# Substitutions in a minibinder against a RelE/StbE family toxin

The target was a type II toxin-antitoxin system mRNA interferase toxin of the RelE/StbE family, from Bacteroidota.

Target sequence: MHMYSIEFTRNALKSLKKIDLVYQRLIIEKIEALQINPHESGNVKALKGVSGYYRLRVADYRVIYELNNNMLVILIIDINHRKDVYR

Starting binder sequence: ESLLNMALRVSIEFLRLYLRAPSSGRATQAEVDYAFAQAERFLDIAKKLRLGEPVPEPDRIRRLAREFQ

A model of the two together, with the target as the first chain:
């Protein structure tokens, strides 16, 4: 069942730490679910114009990740609040 | 299991400890900060392993990964 390992960039980990703890837990729970279903249709969309990159929605947060099928790694690139993405 | 995947597992398990420590009621703030710092450290170790660079304490990585299984 656990075919993918999860890796964070330093930027994503730092962004996670700045978020309220309740949402940190929710974000991690949803990221871990990607190990079972990395293409969850309800909250995941492929990013336009960038092959291999996806967006996971978690409440008002957006998690940008890459699926690395060669290494079987889900790389968490960035975690942003919806309002911050438009700045 | 590769040493890279072991380091990644250790990193995520320390992150889980960081997330759960406040609700446990038994962890000090120093222990919480230590868990997060360890998650960061093993993420750096995983980066070194990906680059083929030497890593500190490879036996500790293996031991911790086994304990977290």
């Amino acid at each position: 069942m656990h075919m993918y390992s999860i890796e964070f960039t330093r930027n994503a980990l730092k962004s996670l730490k700045k978020i309220d703890l309740v949402y940190q837990r929710l974000i991690i729970e949803k990221i871990e679910a990607l190990q079972i279903n990395p293409h969850e249709s309800g909250n995941v969309k492929a990013l336009k114009g960038v092959s291999g990159y996806y967006r996971l929605r978690v409440a008002d947060y957006r998690v940008i990740y890459e699926l690395n099928n060669n290494m079987l790694v889900i790389l968490i690139i960035d975690i942003n609040h919806r309002k911050d993405v438009y700045r | 299991e590769s040493l890279l995947n072991m380091a990644l597992r250790v990193s995520i398990e320390f992150l889980r400890l960081y997330l759960r420590a406040p609700s446990s009621g038994r962890a000090t703030q120093a222990e919480v900060d230590y868990a997060f710092a360890q998650a960061e450290r093993f993420l750096d170790i995983a980066k070194k392993l990906r680059l083929g660079e030497p890593v500190p304490e490879p036996d500790r990585i293996r031991r911790l990964a086994r304990e977290f299984q």

All structures and binding outcomes here are predictions, with no experimental measurements behind them.

## R16K

Predicted binding improved when R16K was made in helix 1 of the starting binder. Arginine had formed a salt bridge with target E32. Lysine kept that bridge and also packed against the glutamate, so the shorter cationic side chain may have fitted the space more snugly. This variant became the working design.

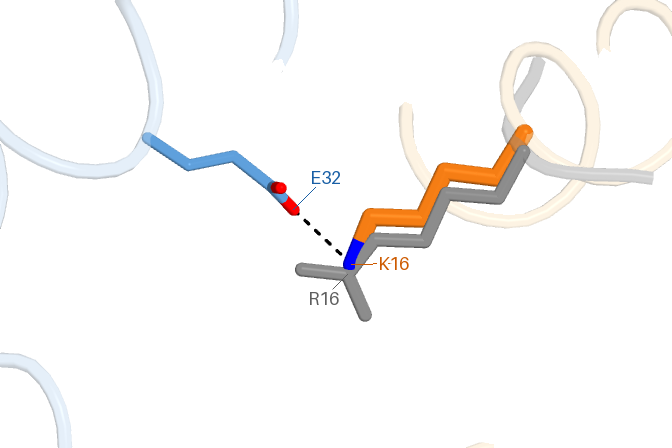
R16K beside target E32, with the old side chain in gray, the new one in orange and the target residue in blue. Here and below, any dashes link polar atoms that lie close in one sampled model; only those that persist from model to model count as bonds in the text.

## L8F

With L8F in helix 1, the modelled interaction got much weaker. Leucine had rested against the target's strand residues S5 and E7, whereas the phenylalanine design could not be placed reliably on the target. The rigid ring may have been too bulky there. Leucine was retained.

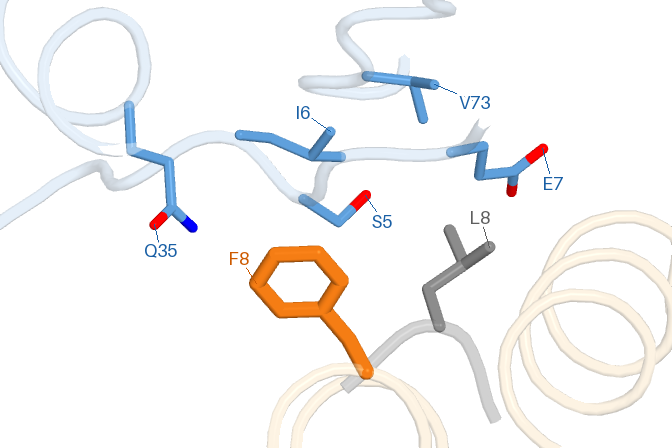
L8F with target S5, I6, E7, Q35 and V73.

## P22I

The helix 1 substitution P22I reduced predicted binding and was set aside. Isoleucine touched target L21 just as proline had, but the backbone hydrogen bond between binder L19 and target R25 disappeared. A larger, β-branched side chain may have crowded this end of the helix.

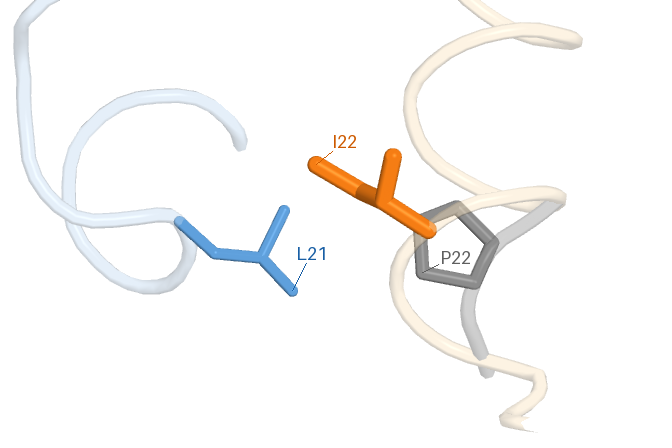
P22I next to target L21.

## F36Y

In helix 2, F36Y was expected to hurt binding severely. Phenylalanine had packed against L13 and K17 on a target helix, and with tyrosine no dependable binding arrangement emerged. The only addition was a hydroxyl, which may have lacked room or a hydrogen-bonding partner. The working design kept F36.

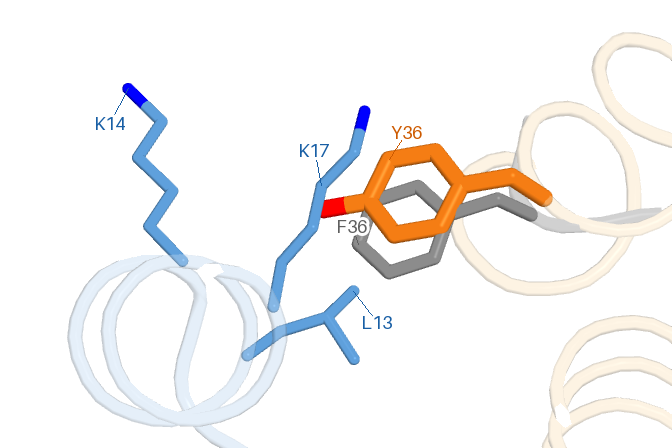
F36Y with target L13, K14 and K17.

## R50Q

Predicted binding fell sharply with R50Q in helix 2, and the substitution was dropped. Arginine had made a salt bridge with target E7 and lain against target M71. Neutral glutamine cannot form that charge pair, a plausible cause of the decline, although the complex was too uncertain for its contacts to be read.

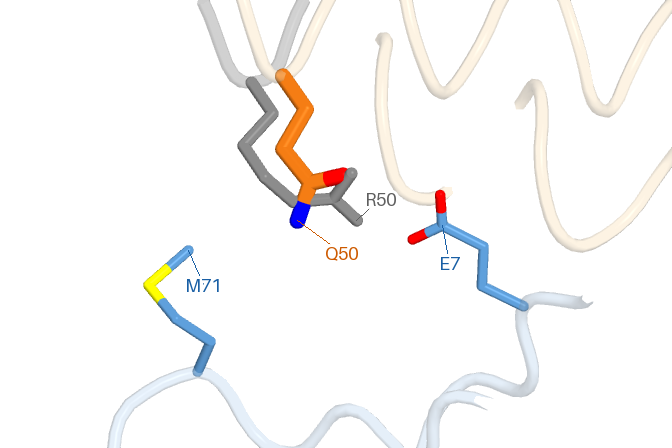
R50Q near target E7 and M71.

## L19R

Introducing L19R into helix 1 made the modelled interaction far weaker. Leucine had sat against target Q24 and I28, with a backbone hydrogen bond to target R25. The arginine design had no well-defined position on the target, perhaps because it brought a positive charge to a partly nonpolar patch beside R25. L19 stayed.

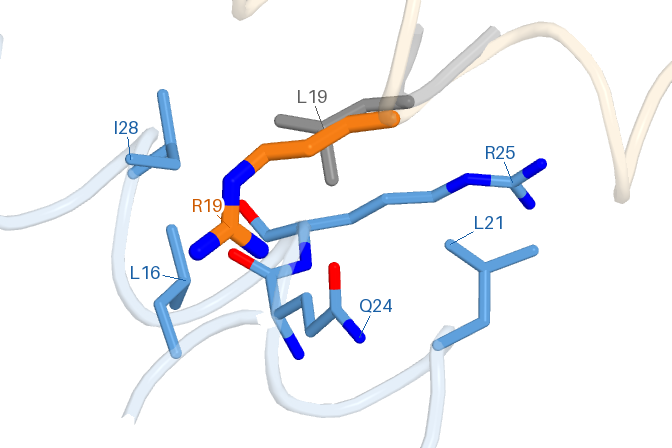
L19R, overlaid on the earlier design's pose, with target L16, L21, Q24, R25 and I28.

## L8K

The L8K design showed reduced predicted binding and was not carried forward. Leucine's packing against target S5 and E7 gave way to an uncertain binding mode. Lysine could in principle have paired with E7, but a nearby opposite charge does not guarantee a useful salt bridge.

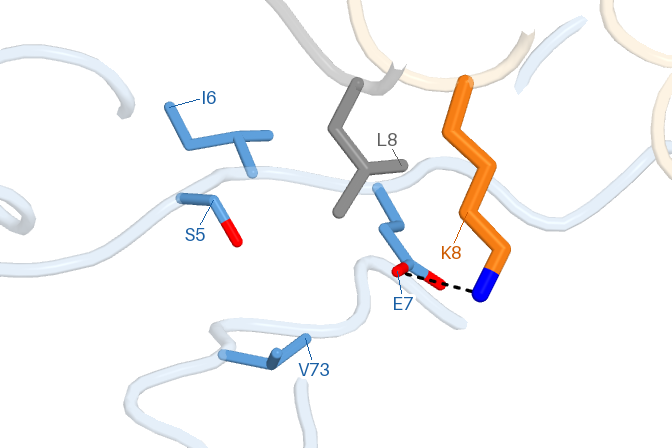
L8K with target S5, I6, E7 and V73.

## P22A

P22A greatly improved predicted binding and joined R16K in the working design. Alanine preserved the contact with target L21, and binder Y18 gained a hydrogen bond to target Q24. A small residue that favors helices may have let this segment settle better against the target. The backbone hydrogen bond between binder L19 and target R25 was lost here too, so its loss alone was unlikely to explain the P22I result.

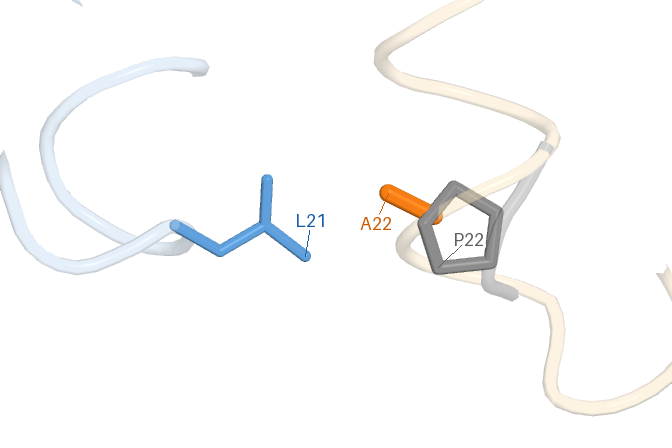
P22A next to target L21.

## L8M

The modelled interaction weakened greatly with L8M, leaving the working design as it was. Methionine kept leucine's contact with target S5 but not that with E7, while binder I12 picked up target I6. These modest shifts did not readily explain so large a decline.

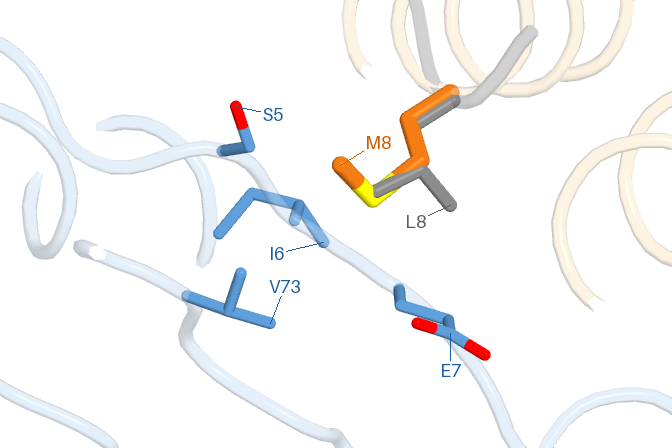
L8M alongside target S5, I6, E7 and V73.

## N5D

Predicted binding was essentially unchanged by N5D in helix 1. Asparagine had only grazed target S5, and aspartate formed a hydrogen bond with it. Binder I12 also reached target I6, and binder R50 met target M71. A hydrogen bond at the rim of an interface competes with water, which may be why this one added little. The substitution was not adopted.

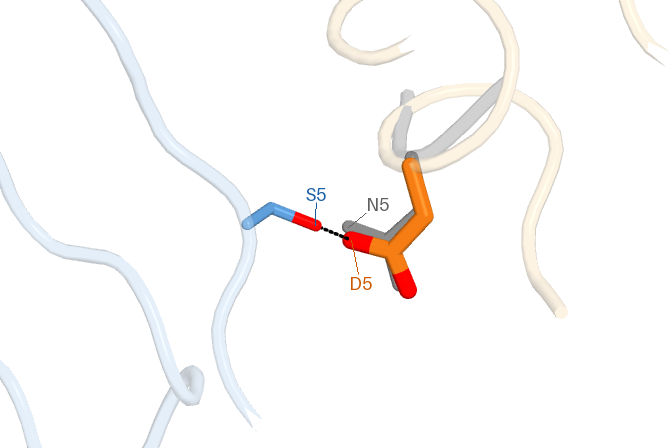
N5D beside target S5.

## L15F

L15F, in helix 1, was expected to hurt binding substantially. Leucine had nestled among target F8, L13, L16 and I28, and phenylalanine lost the contact with F8. Elsewhere, binder L8 left target S5 and binder L19 left target I28, although binder I12 and Y18 gained target I6 and K17, respectively. The pattern suggested that the ring displaced the helix from a close fit. Leucine remained in place.

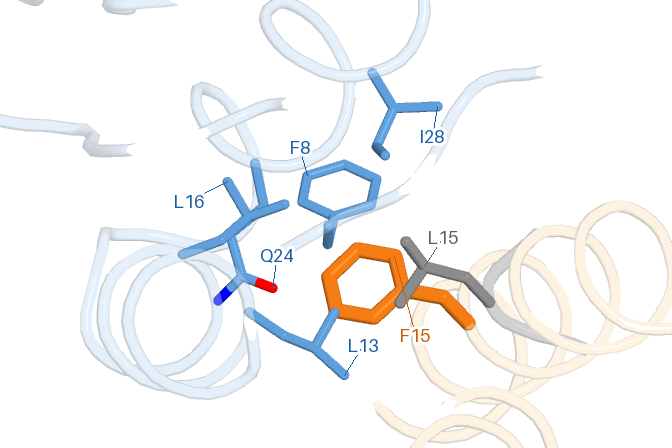
L15F among target F8, L13, L16, Q24 and I28.

## R50Y

A large reduction in predicted binding followed R50Y, so arginine was kept. Tyrosine lay against target M71, but the salt bridge to target E7 was gone. Together with R50Q, this suggested that the position needed its positive charge, for which neither an amide nor an aromatic ring could compensate.

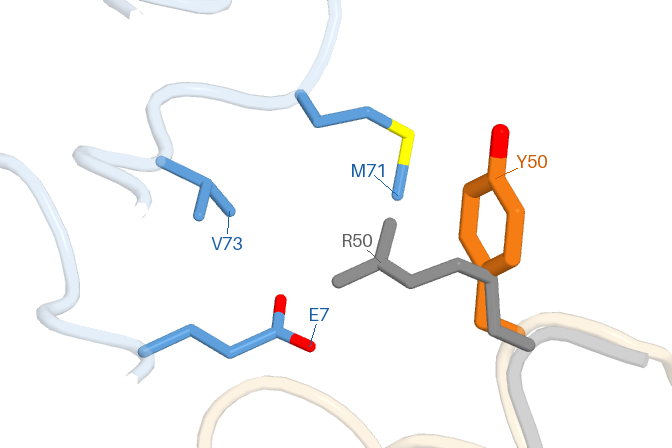
R50Y with target E7, M71 and V73.

## A22Y

With A22Y, the modelled interaction became much weaker, and the design was discarded. Tyrosine still touched target L21, and binder I12 and R50 added contacts with target I6 and M71, respectively, so the contacts did not account for the loss. Taken with P22I, the result pointed to limited room at binder position 22.

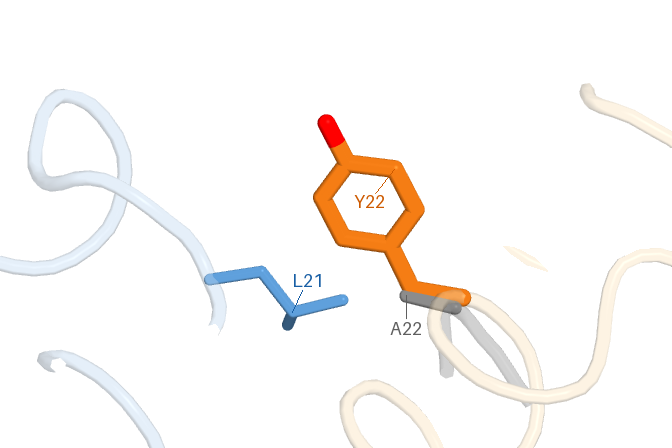
A22Y next to target L21.

## I12F

The helix 1 substitution I12F was expected to help binding. Isoleucine had touched only target F8, whereas phenylalanine spanned the target's strand residues I6 and F8 and its helical residues I28, I31 and E32. Binder L8, Y18 and L43 also gained packing against target V73, K17 and E7, respectively. The ring appeared to fill a largely hydrophobic pocket that isoleucine had left partly empty. I12F entered the working design alongside R16K and P22A.

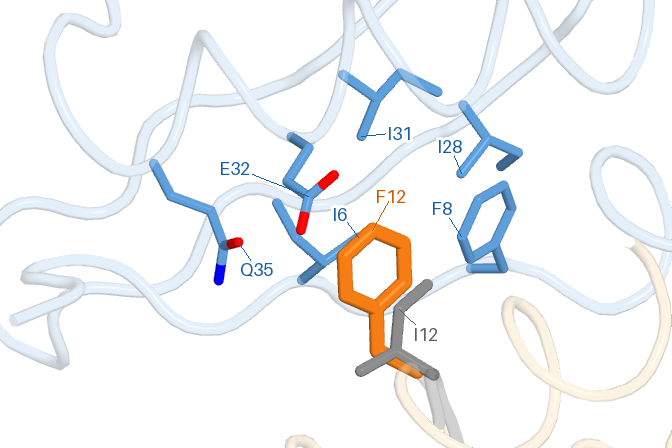
I12F among target I6, F8, I28, I31, E32 and Q35.

## L8R

L8R left predicted binding about the same and was not taken up. Leucine had contacted target S5, E7 and V73. Arginine gave up S5, kept the other contacts and added a salt bridge to E7, apparently an even trade. Lysine had fared worse here, but it was tried before P22A and I12F, so the side chains alone may not explain the difference.

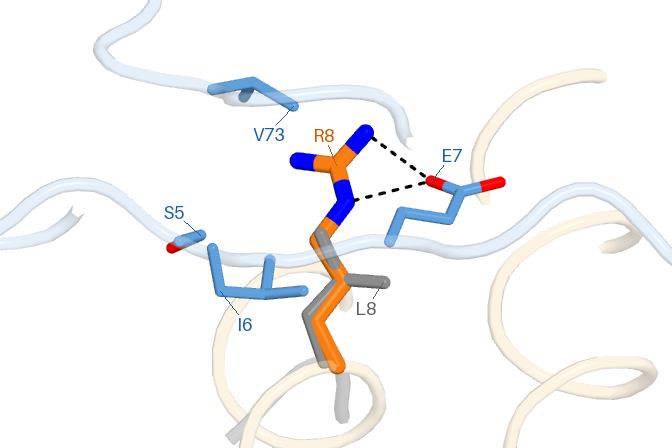
L8R near target S5, I6, E7 and V73.

## F12A

Predicted binding dropped steeply with F12A. Alanine made no lasting contact with the target, abandoning the ring's packing against I6, F8, I28, I31 and E32. Binder L8 also lost target V73, and binder K16 no longer packed against target E32. This supported the idea that F12 anchored its neighbors as well as filling the pocket, and phenylalanine was retained.

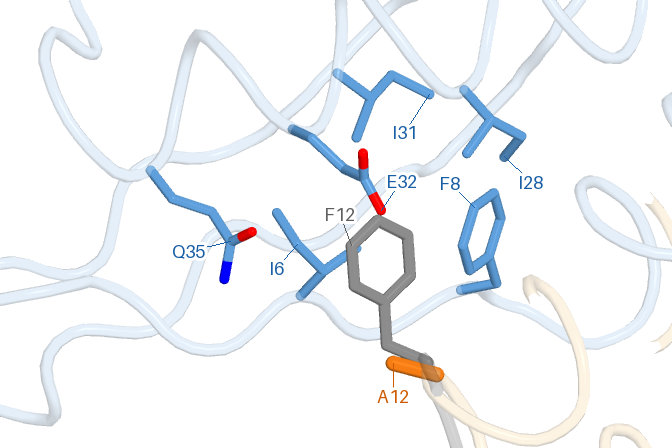
F12A with target I6, F8, I28, I31, E32 and Q35.

## I12F, R16K and P22A together

The best design of the series carried I12F, R16K and P22A. Its predicted binding was greatly improved over the starting binder, and its interface was modelled with confidence.

Final binder sequence: ESLLNMALRVSFEFLKLYLRAASSGRATQAEVDYAFAQAERFLDIAKKLRLGEPVPEPDRIRRLAREFQ

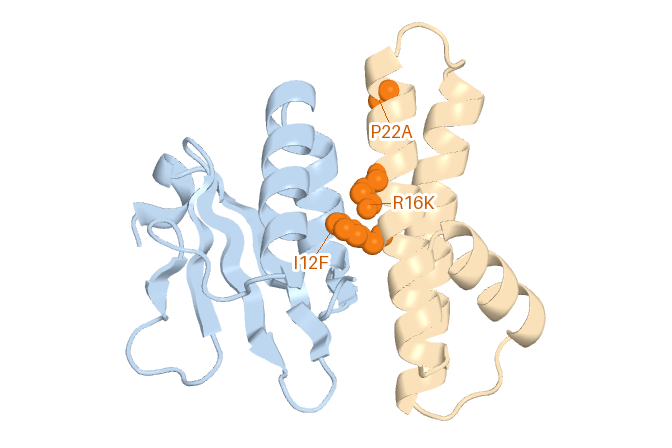
The whole final complex, with the target in pale blue, the binder in pale orange and the side chains changed by I12F, R16K and P22A as orange spheres.

## What the predictions favored

The predictions favored a binder whose helix 1 presented hydrophobic side chains of well-matched size. Position 12 did best with phenylalanine reaching between the target's strand and helix. Leucine was preferred at position 15, against target F8, L13, L16 and I28, and at position 19, against target Q24, R25 and I28. Position 22 favored a small alanine beside target L21. Leucine suited position 8, where only arginine matched it among the replacements tried.

Complementary charges surrounded this core, with binder K16 paired to target E32 and binder R50 to target E7. On helix 2, F36 supplied a nonpolar ring against target L13 and K17. The final model also had binder E40 and D44 bridging to target R10, binder Y18 hydrogen-bonded to target Q24, and binder L43 against target E7 and F8, though no substitution tested those positions.

The changes to avoid, by these predictions, were cutting binder position 12 down to alanine, adding bulk at 15 or 22, putting arginine at 19, adding a hydroxyl to the ring at 36, removing the positive charge at 50, and placing phenylalanine, methionine or lysine at 8.